The target is a LytTR family transcriptional regulator DNA-binding domain-containing protein from Eubacteriales.

Target sequence: MDPKRNKESNQGYIPVITRKESSKVWIKEILYIEKELRLIKIYTAGRVYSFYGKLDDIMKYLDDNFYRCHRSCVVNLDKILRMEKGIFYLEGGKTLRVGQNNYQYTRSYYRRFLEKNDKAKEFE

Starting nanobody, numbered sequentially along the chain: QVQLVESGGGLVQAGGSLRLSCAASGYSVSTLPMGWFRQAPGKEREGVAAMNKSGSITLYADSVKGRFTISRDKGKNTVYLQMDSLKPEDTATYYCAANGSGLDERTYDHWGQGTQVTVSS

A model of the two together, with the target as the first chain:
Amino acid sequence: MDPKRNKESNQGYIPVITRKESSKVWIKEILYIEKELRLIKIYTAGRVYSFYGKLDDIMKYLDDNFYRCHRSCVVNLDKILRMEKGIFYLEGGKTLRVGQNNYQYTRSYYRRFLEKNDKAKEFE
Amino acid sequence: QVQLVESGGGLVQAGGSLRLSCAASGYSVSTLPMGWFRQAPGKEREGVAAMNKSGSITLYADSVKGRFTISRDKGKNTVYLQMDSLKPEDTATYYCAANGSGLDERTYDHWGQGTQVTVSS
């Protein structure tokens, strides 16, 4: 069993410690993160993790796969199946609406994200 | 606590160039997405340029594309805005911002106090 040397942005999980439980939230499993007042909700395919906290504290664990689409919402671009007419369509059927003020820049960002990962070709 | 301090503003003739600097303390700029915004007197603040955490994606407002360049120097913990071919319409107070995405100012958590750029005709 090889010990993992995960020092920085690639440790693979967010530690969440509450009165009820202590958990590893695997970053690759995150679909999106929302903040409602002081409550952080991390949505994964298996469950939702809820706790009080600051979005800043969560953002330090995340890499460029995560895009802050709203002041209270961060989406994992690697979990988006498509973007169409201002809507991100996520794995599992969830949709997130992109704000009109940032639509063109978000569209450009997502396009460049796909191109960076060498997963996409522009088709007509 | 994160603090951002802009510098490098001033008076310049149309067609000239300036480089703005945003020095960060309390955070490494190599660990945060960064943006530049500007506000002219009597107008809403608008996004100018943005860069993701790694620097692999940059975005620009249409009004500055091809003229402005965002970059960073990890060793100096500083983000730059190189402004070329300046126009009187670029006159504004320029703000550095951190930990947001794209050109939507509402997503940015940390802001500098601004530096004035004045472009004379």

All structures and binding effects here are a computational model's predictions, not measurements.

Predicted affinity after N99E and L103Q, both in CDR3, stands below that of the starting design. The binder's Asn99 hydrogen-bonds to the target's Asp56, whereas Glu99 loses that bond and puts one negative charge beside another. That repulsion probably outweighs Gln103's new backbone hydrogen bond to the target's Asn102.

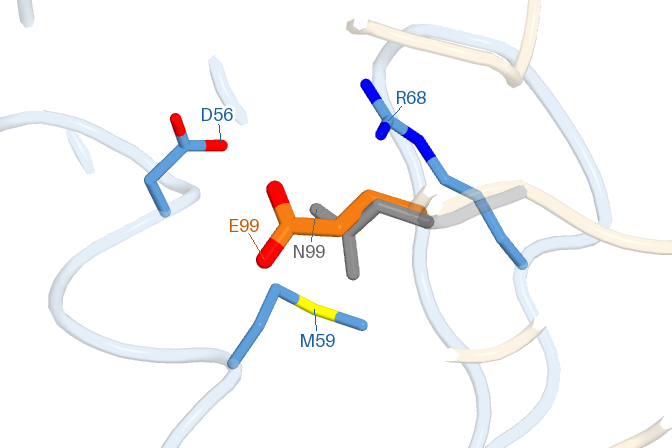
N99E with target Asp56, Met59 and Arg68, showing the old side chain in gray, the new in orange and target residues in blue. Here and below, any dashes link polar atoms that lie close in one sampled model; the discussion ignores those that don't recur across predictions.

After N52T in CDR2 and T107S in CDR3, the binder is expected to show a large loss in affinity. Asn52 normally rests against the target's Asp64 and Tyr109, and Thr107 against its Arg68 and His70. Either shorter replacement might loosen the fit, but the variant has no reliable pose to inspect.

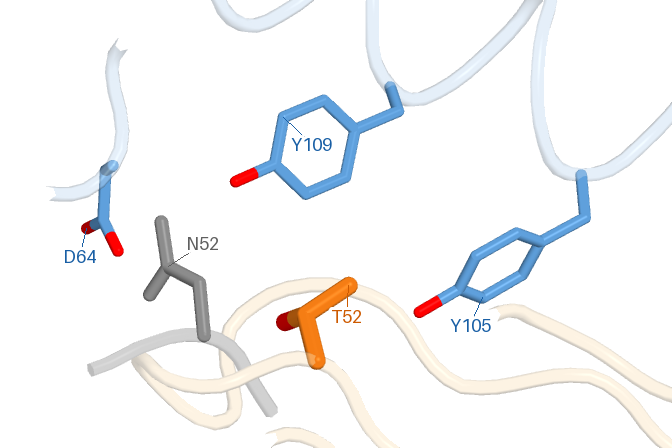
N52T with target Asp64, Tyr105 and Tyr109.

When it comes to L59Y in CDR2 and S101L in CDR3, predicted binding gets much worse, and the model cannot place the nanobody with confidence. Leu59 originally touches the target's Tyr109, while Ser101 hydrogen-bonds to the backbone of its Arg68. Leucine's side chain cannot make that bond, though the bulkier Tyr59 could also be responsible.

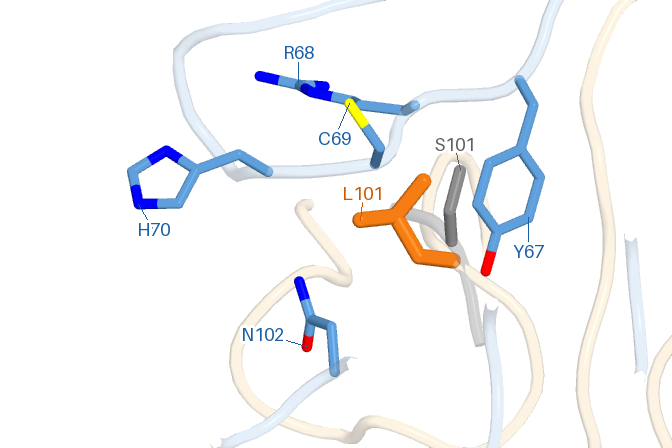
S101L with target Tyr67, Arg68 and His70.

Modeled next are S101Q and D104N in CDR3, and they appear to impair binding severely. Ser101 lies against the target's Tyr67 and Arg68, and Asp104 against its Asn102. No dependable complex emerges, perhaps because a long, flexible glutamine fits poorly in the serine's place.

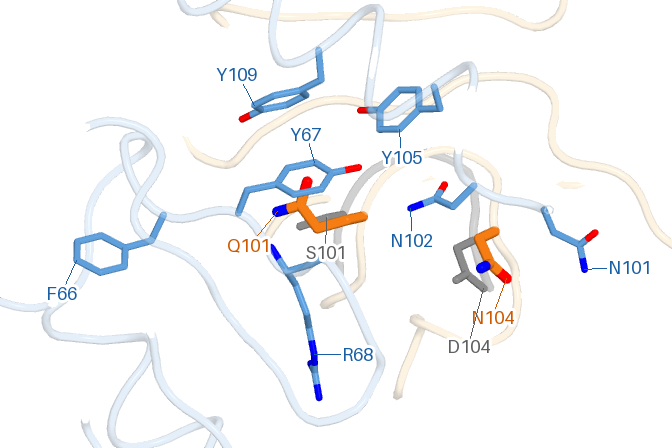
S101Q and D104N with target Tyr67, Arg68 and Asn102.

Following L59F and D104N, the nanobody is predicted to bind more weakly. Phe59 reaches the target's Ser108 and Arg112 as well as Tyr109, and Asn104 hydrogen-bonds to the target's Asn102. However, the binder's Asn52 loses touch with Tyr109, possibly crowded by the new ring. Since a pose survives with D104N here, S101Q is the likelier cause of the previous result.

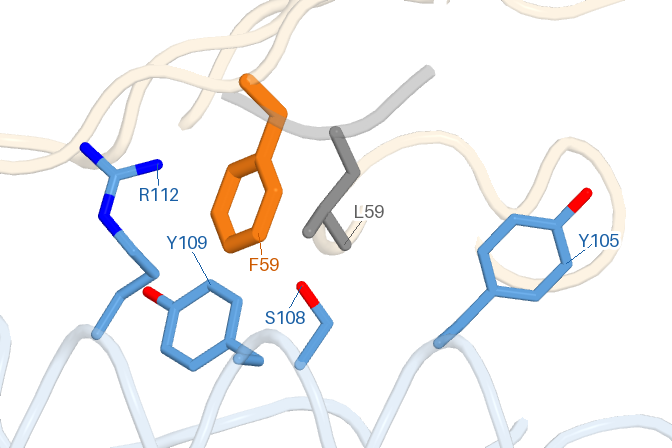
L59F with target Ser108, Tyr109 and Arg112.

Computed affinity after N52W and S54Y, both in CDR2, falls far below that of the starting design. The small Asn52 and Ser54 gather around the target's Asp64, with Ser54 hydrogen-bonding through both backbone and side chain. Two large rings may simply not fit, although the pose is too uncertain to show it.

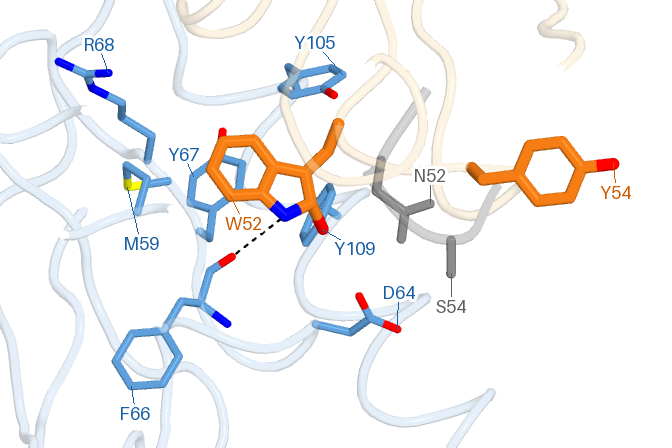
N52W and S54Y with target Asp64, Tyr67 and Tyr109.

After T31I in CDR1 and S101H, the binder shows a predicted gain in affinity, making this the best design so far. Neither threonine nor isoleucine at 31 touches the target consistently. His101 keeps serine's hydrogen bond to the target's Arg68 backbone and its packing on Tyr67, while also reaching Tyr109. A compact ring that can both donate a hydrogen bond and lie against tyrosines is a plausible explanation, though the mutations are not tested separately.

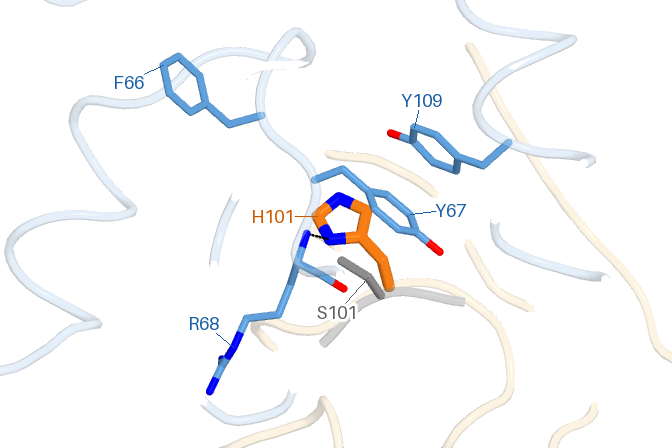
S101H with target Tyr67, Arg68 and Tyr109.

With L32Y in CDR1 and T107I added, modeled binding gets much better, and both are carried forward. Position 32 has no stable target contact before or after. Ile107 keeps threonine's backbone hydrogen bond to the target's Arg68 and its packing against Arg68 and His70, which a larger nonpolar side chain may cover better. Elsewhere, the binder's Lys53 gains a hydrogen bond to the target's Met59 backbone, while its His110 stops packing against Asp56. These modest changes don't fully explain so large a gain.

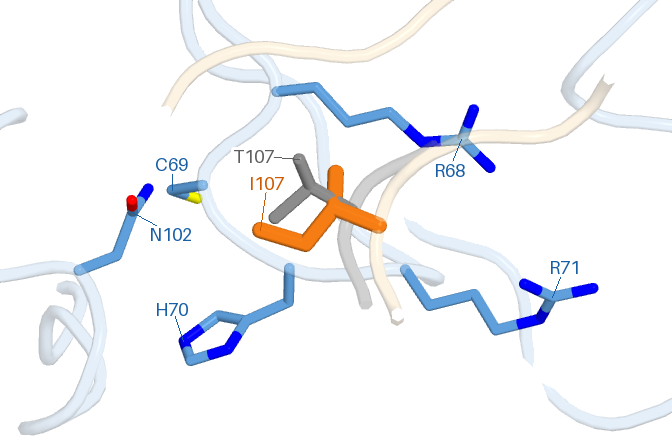
T107I with target Arg68, His70 and Arg71.

The next variant has V29I in CDR1 and D109E in CDR3, which appear in the model to impair binding relative to the best design so far. Glu109 preserves aspartate's salt bridge with the target's Arg68, but also its awkward closeness to Asp56. Ile29 loses valine's backbone hydrogen bond to the target's Lys4, and CDR1 picks up contacts with Asn6 and Glu8. These apparently don't compensate, especially as the binder's Asn52 also stops packing on Asp64 and its Ile107 loses the bond to Arg68.

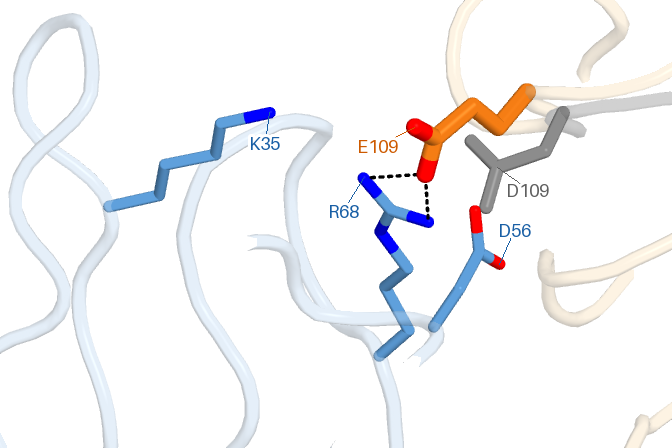
D109E with target Lys35, Asp56 and Arg68.

Following I31D and L103F, the nanobody is expected to bind about as strongly as before, and neither mutation is kept. Asp31 now touches the target's Lys60. Phe103 leans on the target's Tyr105 as leucine does and adds a backbone hydrogen bond to Asn102. CDR2 also gains contacts with Lys60 and Lys116, so a busier interface does not guarantee a better prediction.

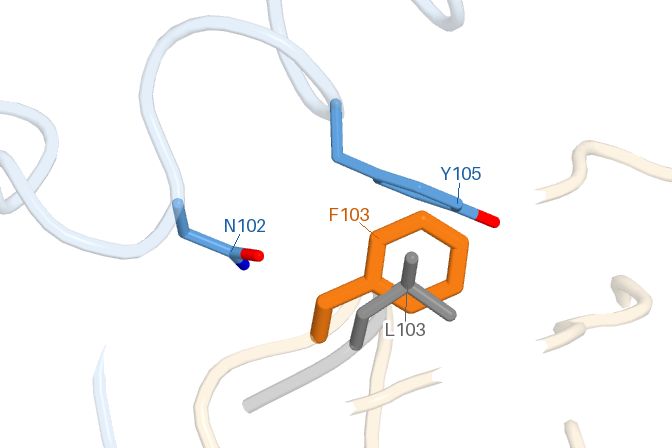
L103F with target Asn102 and Tyr105.

Predicted affinity after S54Y and T58E in CDR2 stands far below that of the best design so far, with no convincing pose. Thr58 normally bonds to the target's Arg112 through its backbone, so a charge-matched glutamate need not help. Both variants with Tyr54 lose their pose, which suggests that the target's Asp64 needs a small partner, though S54Y never appears alone.

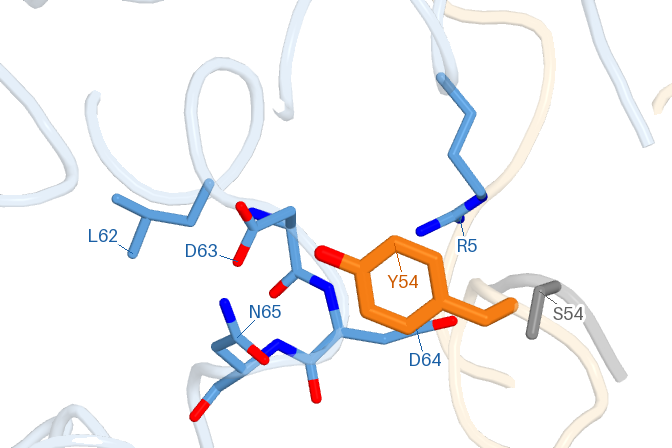
S54Y, laid onto the earlier design's pose, with target Leu62, Asp63 and Asp64.

After N99Y and H101W, the binder shows a large computed loss in affinity. Tyr99 still touches the target's Asp56 and Met59, and Trp101 its Tyr67 and Tyr109, but the side-chain hydrogen bonds to Asp56 and the Arg68 backbone are gone. The nanobody shifts, pulling its Leu59 away from the target's Ser108 and Tyr109 and breaking Lys53's bond to Met59. The rings are probably too bulky.

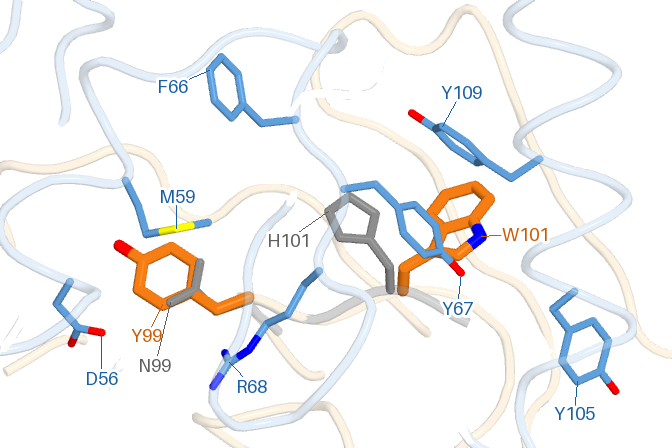
H101W and N99Y with target Asp56, Met59, Tyr67 and Arg68.

As for H101N and Y108W in CDR3, predicted binding gets much worse. Asn101 hydrogen-bonds to the target's Tyr67 in place of the Arg68 backbone and no longer reaches Tyr109, so polarity alone seems insufficient. Binder position 108 has no lasting target contact either way, but tryptophan could disturb the loop. Indeed, Asn99, Asp104 and Ile107 lose their packing on the target's Met59, Asn102 and His70, respectively.

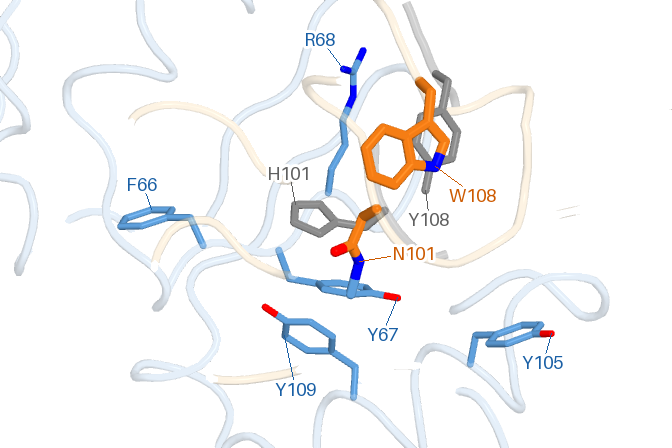
H101N and Y108W with target Tyr67, Arg68 and Tyr109.

Modeled in this case are S30Q in CDR1 and I57L in CDR2, and they appear to weaken binding. Gln30 rests on the target's Lys60, which serine only grazes, and the binder's Lys53 gains a salt bridge with Glu8. Leu57 keeps isoleucine's contacts with the target's Tyr109 and Arg112 but trades Phe113 for Lys116. Losing that hydrophobic partner may cost more than the additions supply.

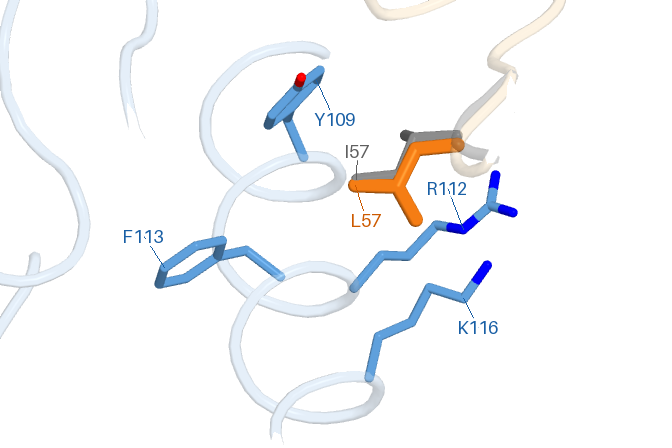
I57L with target Tyr109, Arg112, Phe113 and Lys116.

Following S56P and T58D in CDR2, the nanobody is predicted to bind far more weakly and has no trustworthy pose. Proline lacks the hydroxyl with which Ser56 bonds to the target's Lys116, and it restricts the backbone near Thr58's bond to Arg112. The acid at 58 is also suspect, given the earlier result with glutamate.

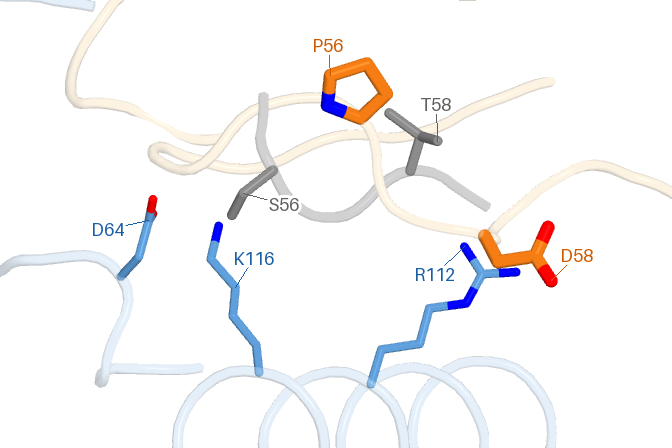
S56P and T58D, laid onto the earlier design's pose, with target Asp64, Arg112 and Lys116.

Expected affinity after H101V and H110I in CDR3 stands far below that of the best design so far, and the placement is again uncertain. In that design, His101 hydrogen-bonds to the target's Arg68 backbone and His110 to its Asp56. Nonpolar side chains can replace neither bond, so either mutation could be responsible.

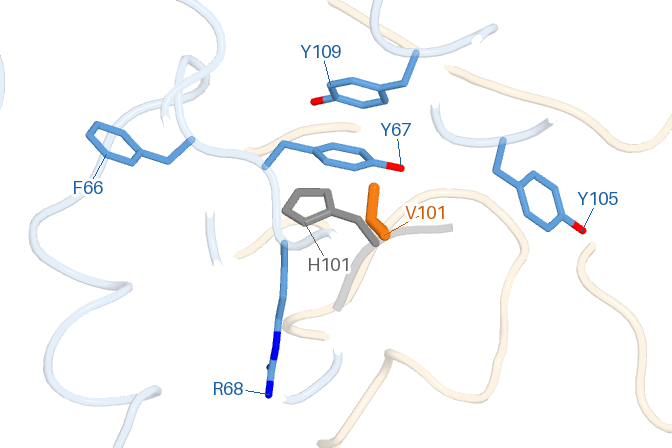
H101V with target Tyr67, Arg68 and Tyr109.

The best design overall carries T31I, L32Y, S101H and T107I. It has a confidently modeled interface and is predicted to bind far better than the starting nanobody.

Final sequence: QVQLVESGGGLVQAGGSLRLSCAASGYSVSIYPMGWFRQAPGKEREGVAAMNKSGSITLYADSVKGRFTISRDKGKNTVYLQMDSLKPEDTATYYCAANGHGLDERIYDHWGQGTQVTVSS

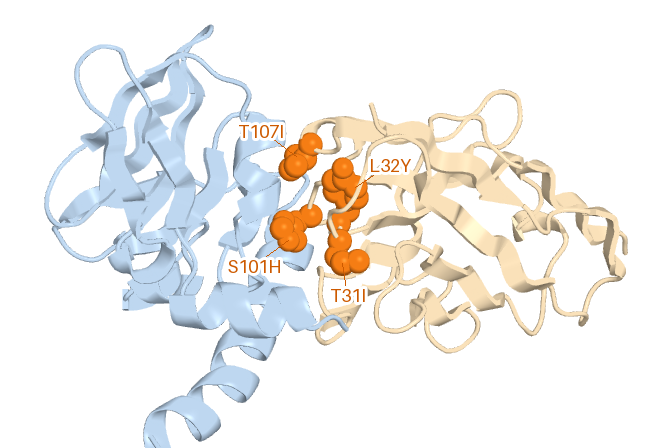
The final complex, with the target in pale blue, the binder in pale orange and side chains that differ from the start as orange spheres.

For this target, the predictions favor a CDR3 built around its Arg68, with backbone hydrogen bonds from binder positions 99 and 107 and a salt bridge from Asp109. Histidine looks best at 101, where it bonds to the Arg68 backbone and packs against the target's Tyr67 and Tyr109. Isoleucine appears to suit 107, against Arg68 and His70, while the target's Asp56 is well served by hydrogen-bonding partners such as Asn99 and His110.

In CDR2, they favor small polar residues at 52 and 54 around the target's Asp64, Lys53 bonding to the nearby target backbone, and Ser56 meeting Lys116. Ile57 and Leu59 provide aliphatic packing along the target helix bearing Tyr109. Tyr32 in CDR1 is worth keeping despite making no steady contact.

The changes to avoid are another acid beside the target's Asp56, large rings at binder positions 52, 54, 59 or 99, proline at 56, acids at 58, and side chains at 101 that give up the Arg68 bond. Because every variant pairs two mutations, these preferences remain inferences.